Designing a Minibinder for an Acyl Carrier Protein

Our target is an acyl carrier protein from Actinomycetes.

Target sequence: MTALVLQRLTELMVQCGDRDPAVDVALDDSIGDLSFEELGFDSLSLFNMCLQIENTYPVRLALDDVLAAETPNGLIDLVNENLSRSA

Starting binder sequence: SKEEVIKALKKLIEEVKKDPEYKELKIEDKKKKERIKEKTKPYVKWLKKKGKSPKELAEELIKFVKSVAKNNKMGEEDAIEIINVIIKVVKQ

Backbone model:
Amino acid sequence: MTALVLQRLTELMVQCGDRDPAVDVALDDSIGDLSFEELGFDSLSLFNMCLQIENTYPVRLALDDVLAAETPNGLIDLVNENLSRSA
Amino acid sequence: SKEEVIKALKKLIEEVKKDPEYKELKIEDKKKKERIKEKTKPYVKWLKKKGKSPKELAEELIKFVKSVAKNNKMGEEDAIEIINVIIKVVKQ
């Protein structure tokens, strides 16, 4: 079973078209503890990322938990916890 | 008011019916459409809790519909289904 890692999540975030274009923070390995808001992602971006993760990984996420994740590392933890339970 | 939000959403339904881009599209993955509908409900509830004015809430919900429809290539029927789910939650 393949876990979600920051590099993979960062790739999904780069592909997301809903990012605030005024935010110029590079989406790299150093951003895991920055908030999604600081990175230019709003609740609609998180909604779309939730669907994209569910399409990629065998997991079902509660949207309220995704919206509460705050940071990329928080979302990674949520996803991997849910992957462990479904194994 | 709730009525103001619902009126804006019904107007969006009429705009979707008239837009030829929606007539040419259809989401083929029915499981994906059902997942979108399932997650739409808690998203609308979350927005309602944010203390937005009725005008602001309507704007966010219209933005949501357009983004989700574009990202998932929803046609007229699919987009209207999502809007009707939203209206039901707004009424609650």

Every structure here is computed, and every verdict on binding is drawn from those predicted structures rather than from measurement.

We begin with R35I, in the binder's third helix. With this edit, predicted binding holds about steady. The arginine hydrogen-bonds to the target's N55, but it also lies near the target's R60, positive charge beside positive charge. Isoleucine gives up the hydrogen bond, removes the repulsion and only grazes the target's L51, E54 and R60. The loss and the relief may roughly cancel. The starting design remains our reference, the design a candidate has to beat.

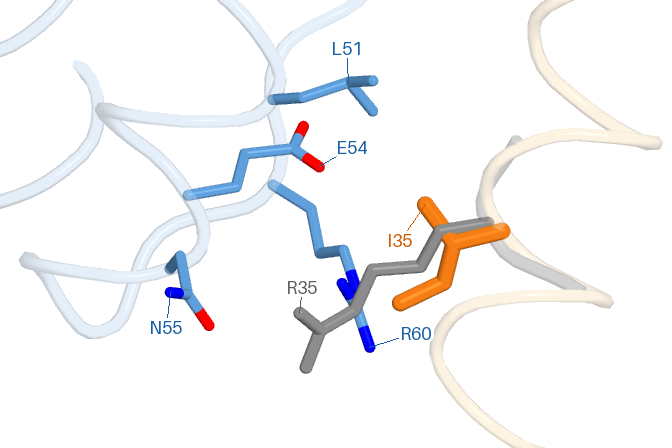
R35I near the target's L51, E54, N55 and R60, with the old side chain in gray, the new one in orange and the target's residues in blue. Throughout, dashed lines are the polar contacts of just the one model drawn; the text counts only contacts that most of the models share.

The next candidate, K39V/Y43I/W46S, is expected to weaken the complex with the target severely. Look at what these residues of the third helix do in the reference. K39 lays its carbon chain along the target's F47, C50 and L51, forms a salt bridge with E54 and hydrogen-bonds to the backbone of L61. The binder's Y43 hydrogen-bonds to the target's S43 and nestles against L44, F47 and L63, while the binder's W46 covers the target's S43 and L67.

With all three shortened, the binder can no longer be placed on the target with any certainty. The new side chains probably lack the reach to do these jobs, though we cannot say which loss matters most. We keep the reference.

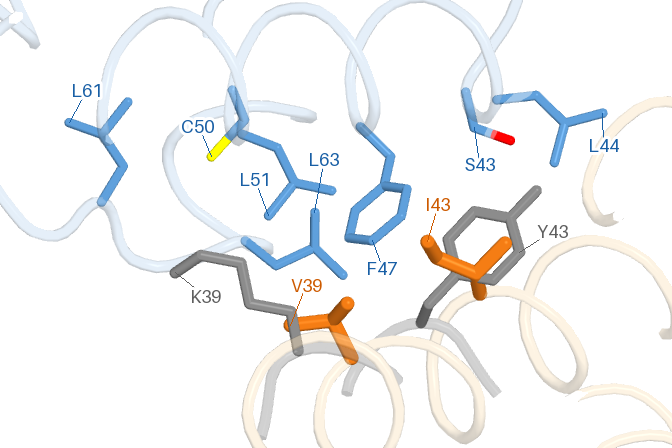
K39V and Y43I with the target's S43, L44, F47, C50, L51, L61 and L63.

Now we move to the fourth helix, where in silico S67W should lower affinity for the target sharply. The serine sits against the target's L44 and hydrogen-bonds to its N48. Tryptophan still meets L44 and also reaches the target's D18, but the bond to N48 is gone. A likely reading is that a bulky ring fits poorly in a spot suited to a small polar group. The serine stays.

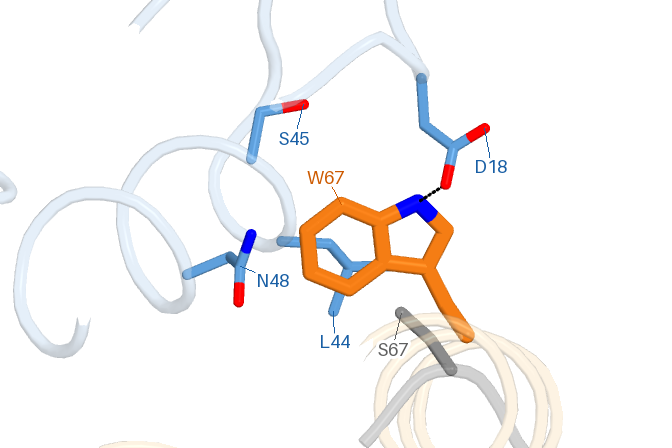
S67W beside the target's D18, L44, S45 and N48.

Back in the third helix, the interface after W46Y is plausibly more stable, according to the prediction. Tyrosine rests on the same target residues as tryptophan, S43 and L67, so the contacts alone do not explain the gain. Perhaps the smaller ring, with its polar tip, is a better match for a patch that is part polar and part greasy. We carry W46Y forward, and this candidate becomes the reference.

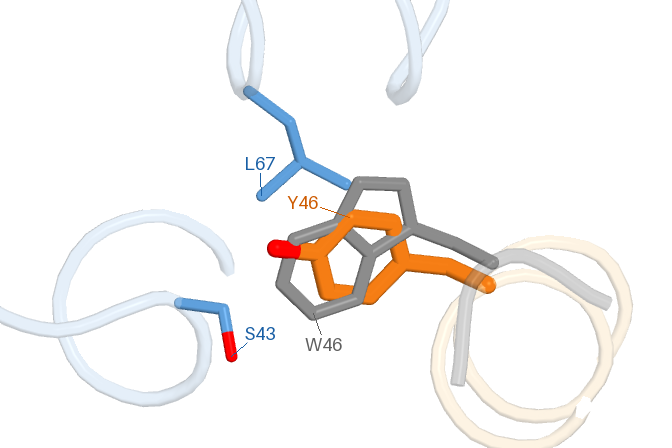
W46Y against the target's S43 and L67.

With K50E introduced, the computed affinity of the binder for the target stays about level. This edit reverses a charge one turn farther along the third helix. Neither lysine nor glutamate makes a lasting contact with the target, which is probably why so large a chemical change counts for so little. The reference keeps its lysine.

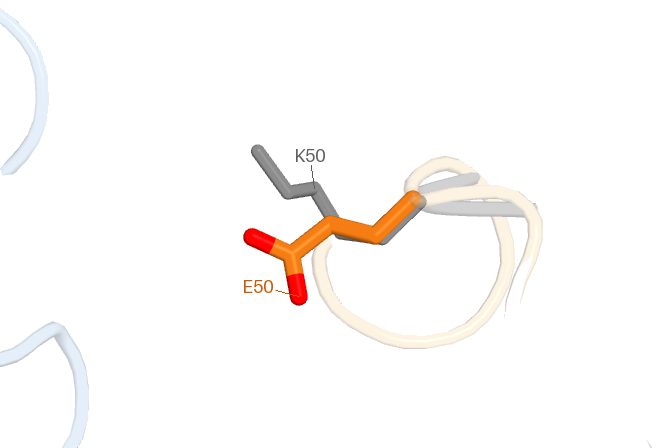
K50E, with no target residue close enough to be drawn.

Our next entry, K32F/K39Y/S67T, is a large predicted regression from the reference. In the third helix, the binder's K32 only brushes the target's N55, whereas phenylalanine settles onto L51 and N55. Tyrosine at 39 keeps the lysine's contacts with the target's F47, C50 and L51 and its bond to the L61 backbone, and it also leans on L61. But a neutral hydrogen bond replaces the salt bridge to the target's E54.

In the fourth helix, the reference's S67 now hydrogen-bonds to both D18 and N48 of the target, and threonine keeps only the contact with L44. Elsewhere, the binder's R35 gains a bond to the target's L61 backbone, and the binder's K63 loses its salt bridge to the target's D42. The added nonpolar contact may not make up for the lost polar pairings, but we cannot blame any single edit. None is kept.

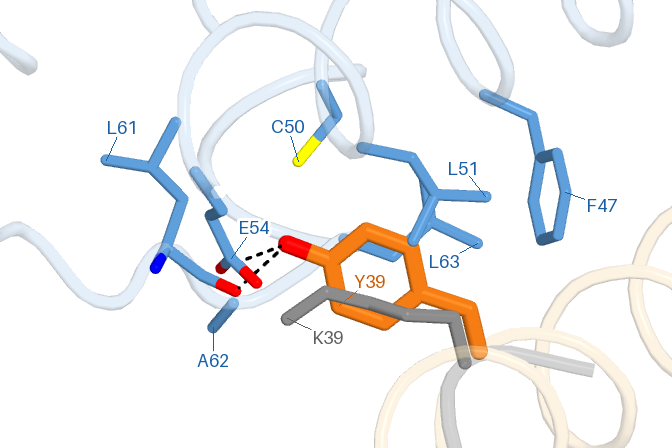
K39Y among the target's F47, C50, L51, E54, L61, A62 and L63.

With S67N, modelled binding is essentially unchanged. Asparagine keeps the contact with the target's L44 and the hydrogen bond to N48, while letting go of D18. Compare that with tryptophan and threonine, which both lack the N48 bond and both appear in much poorer candidates, although threonine comes with other edits. This suggests that a compact side chain able to reach N48 is what counts, and that the D18 bond is dispensable. With no gain, we stay with serine.

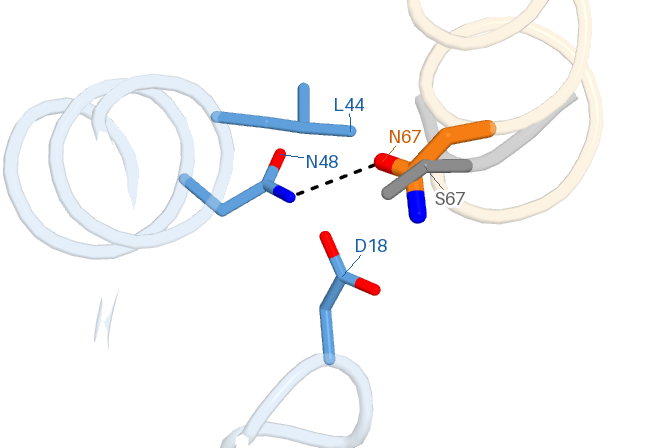
S67N with the target's D18, L44 and N48.

Then comes L47M/F64W/V68Y, which is expected to weaken the complex greatly. The binder's L47, in the third helix, makes only glancing contact with the target's S43. In the fourth helix, F64 lies against the target's L44 and F47, and V68 also meets that F47. After the edits, the prediction yields no trustworthy arrangement of the two proteins, so we have no new contacts to inspect. Enlarging two neighbors over the same hydrophobic patch may overfill it, but that is an inference about the group. We leave all three edits behind.

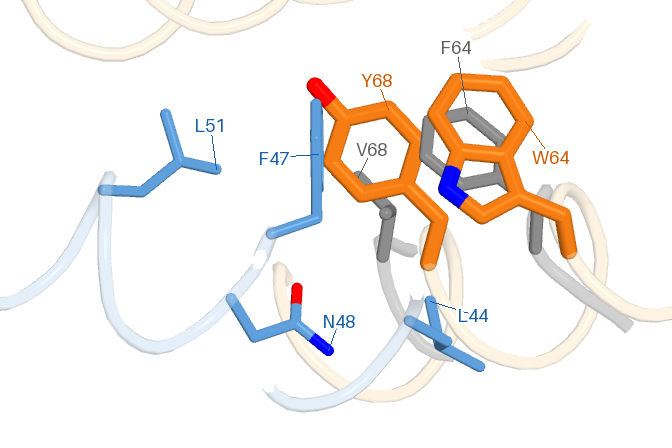
V68Y and F64W near the target's L44, F47, N48 and L51.

In silico, F64Y by itself should lower affinity for the target. The ring still lies against the target's L44 and F47, and the only chemical difference is a hydroxyl. That group finds no hydrogen-bond partner on the target, so it may be paying to shed water in a greasy setting, or it may simply need more room. Phenylalanine stays in the reference.

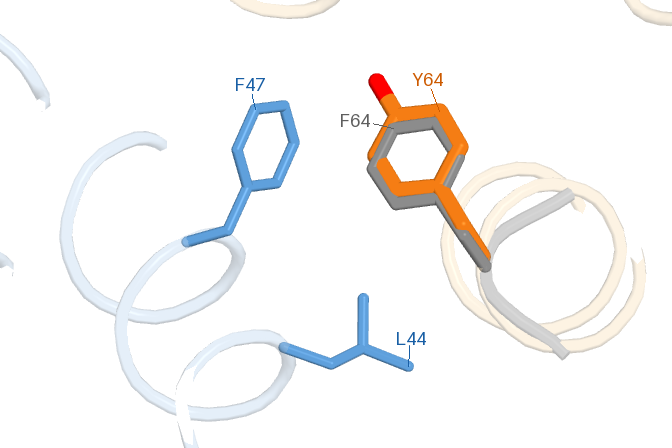
F64Y against the target's L44 and F47.

The interface after Y46F/K63Y/F64Y is predicted to be far less stable. Phenylalanine at 46 keeps the contacts with the target's S43 and L67, and tyrosine at 64 keeps those with L44 and F47. At 63, in the fourth helix, lysine both touches the target's L44 and forms a salt bridge with D42, while tyrosine retains only the L44 contact. We already know that F64Y carries a predicted cost. The deeper fall could come from the lost charge at 63, the lost hydroxyl at 46, or both. The reference stands.

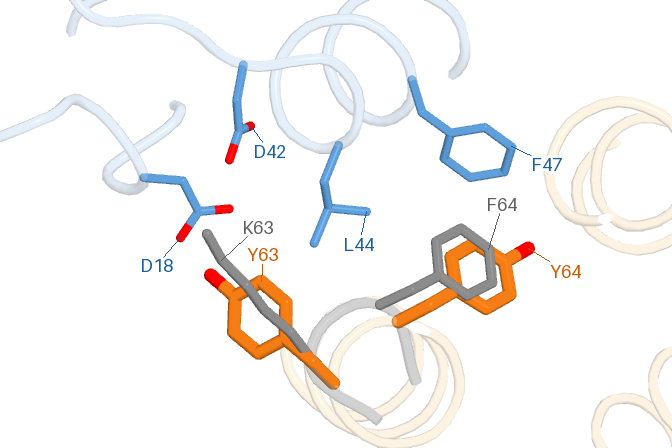
F64Y and K63Y with the target's D18, D42, L44 and F47.

With T40F introduced, the binder's predicted affinity for the target falls. Threonine, in the third helix, only skims the target's F47, and phenylalanine makes fuller contact with it, so the contacts do not account for the drop. However, the binder's K39, Y43, F64 and V68 already surround that target ring, and another large side chain may crowd them. We keep the threonine.

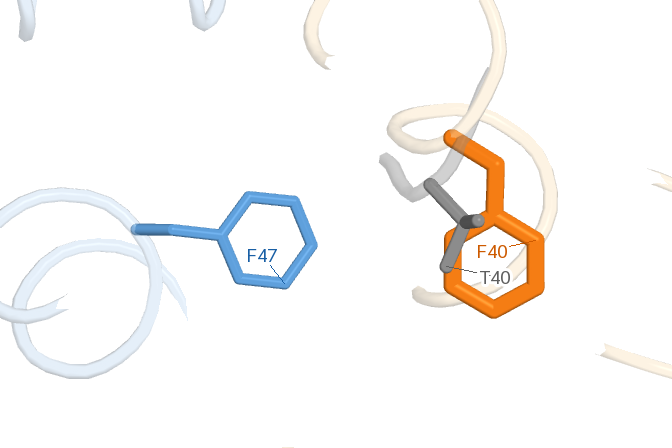
T40F next to the target's F47.

For the entry D19N, the prediction is no real change from the reference. The edit removes a negative charge from a binder loop, where neither aspartate nor asparagine holds any steady contact with the target. That fits a position with little part in recognition, and we do not carry the edit forward.

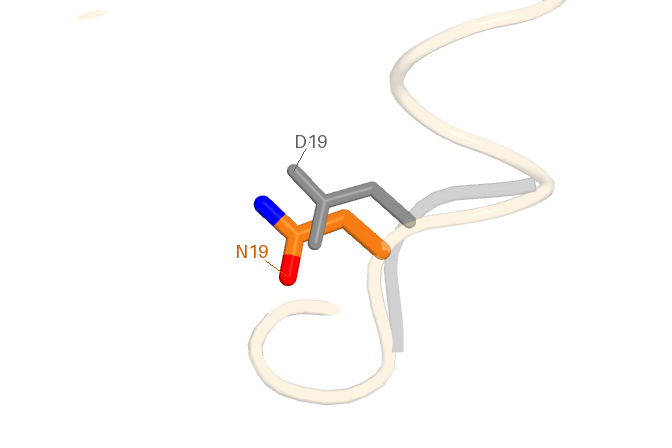
D19N, with no target residue near enough to be shown.

With L47D, predicted binding weakens. The binder's leucine has just that light touch on the target's S43, and aspartate has no lasting contact at all. The more telling changes are nearby. The binder's Y43 loses its hydrogen bonds to the target's S43 and to the backbone of L44, while the binder's K50 picks up a bond to S43. Leucine may therefore help hold the tyrosine in place, a supporting job that a short, charged side chain would do badly. The leucine stays.

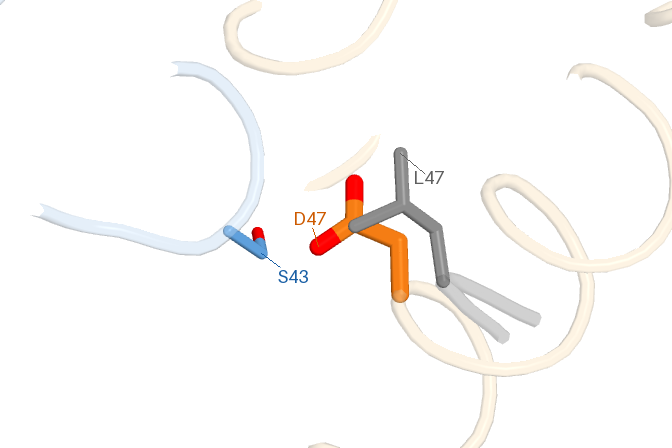
L47D near the target's S43.

Returning to the fourth helix, F64I is expected to leave the strength of the complex about where it is. Isoleucine only lightly touches the target's L44 and F47, where phenylalanine sits firmly. The binder's K63 also loses its salt bridge to the target's D42 and its contact with L44, and the binder's S67 loses its bond to the target's D18. The contacts would suggest a decline, so they do not explain this result. Taken with F64Y, it hints that the position tolerates a smaller nonpolar group more readily than an added hydroxyl. The reference is unchanged.

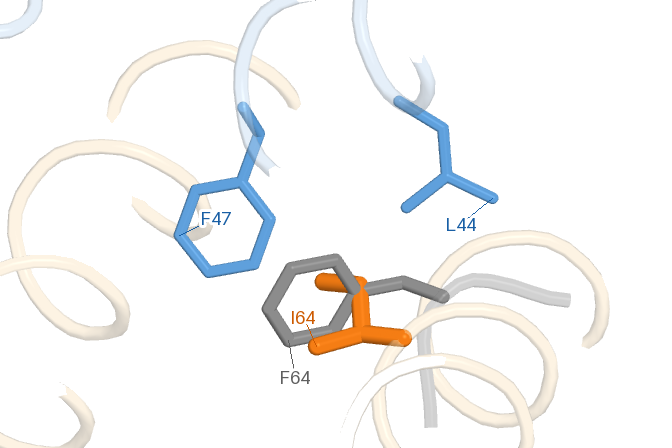
F64I beside the target's L44 and F47.

In silico, E4L/K32Q/K63R should raise affinity for the target. Position 4, in the binder's first helix, has no steady target contact before or after. Glutamine at 32 brushes the target's N55 much as lysine does. Arginine at 63 preserves both the salt bridge to the target's D42 and the contact with L44. Its broad, charged tip can pair well with a carboxylate, which makes it a tempting explanation, but the partners are unchanged and no candidate isolates it. All three edits go forward together in the new reference.

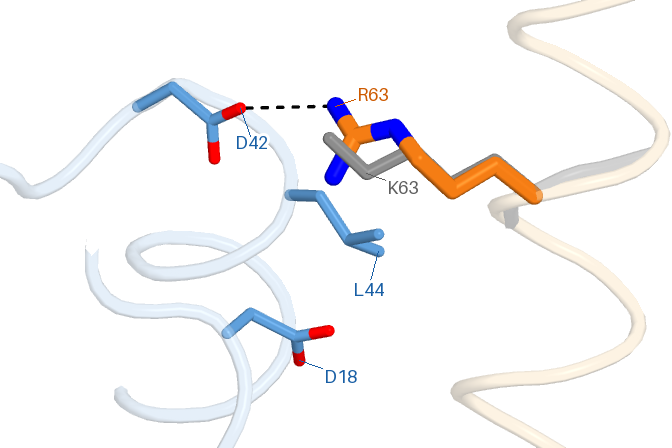
K63R with the target's D18, D42 and L44.

After K11E/K50E/K88E, the modelled interface is plausibly about as stable as before. These edits turn positive charges negative in the binder's first, third and fifth helices, and none of the positions holds a lasting target contact with either side chain. As with K50E alone, charge outside the contact surface seems to matter little. We keep the reference.

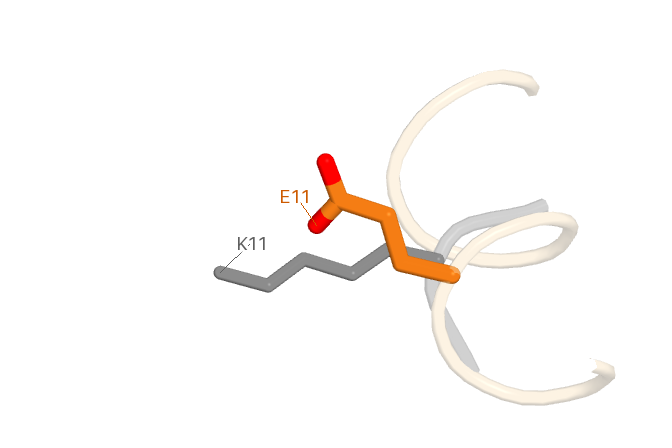
K11E, with no target residue within drawing range.

That leaves the design carrying E4L/K32Q/W46Y/K63R as the best overall. Its predicted binding is far better than that of the starting design, and its interface is modelled with confidence.

Final binder sequence: SKELVIKALKKLIEEVKKDPEYKELKIEDKKQKERIKEKTKPYVKYLKKKGKSPKELAEELIRFVKSVAKNNKMGEEDAIEIINVIIKVVKQ

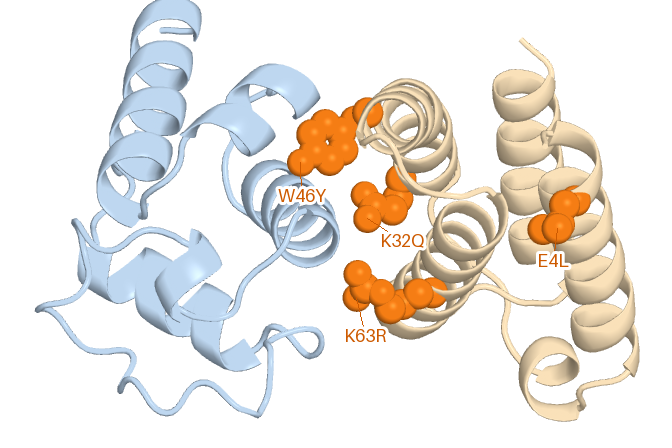
The whole final complex, with the target in pale blue, the binder in pale orange and the side chains that differ from the start as orange spheres.

So what does this target want? The predictions favor a binder whose third and fourth helices cover the hydrophobic patch around the target's L44, F47, L51 and L63. On the binder, I36, P42, F64 and V68 supply nonpolar contact, with isoleucine tolerated at 64. K39 and Y43 combine that kind of contact with polar bonds, the lysine to the target's E54 and L61 backbone, the tyrosine to its S43 and L44 backbone. Tyrosine is favored over tryptophan at binder position 46, and leucine over aspartate at 47.

Around that patch, the favored design has arginine at 63 facing the target's D42, although that salt bridge is not always needed, and a compact hydrogen-bonding residue at 67, serine or asparagine, facing the target's N48. The binder's R35 pairs with the target's E54 and N55 in the final model, but an earlier reference gives it up at little predicted cost.

The predictions argue against large rings at binder positions 40 and 67, tyrosine at 64, enlarging 64 and 68 together, and shortening 39, 43 and 46 together. Charge changes away from the interface offer little by themselves. What they favor is a close fit over the greasy patch, with polar groups placed where the target has partners for them.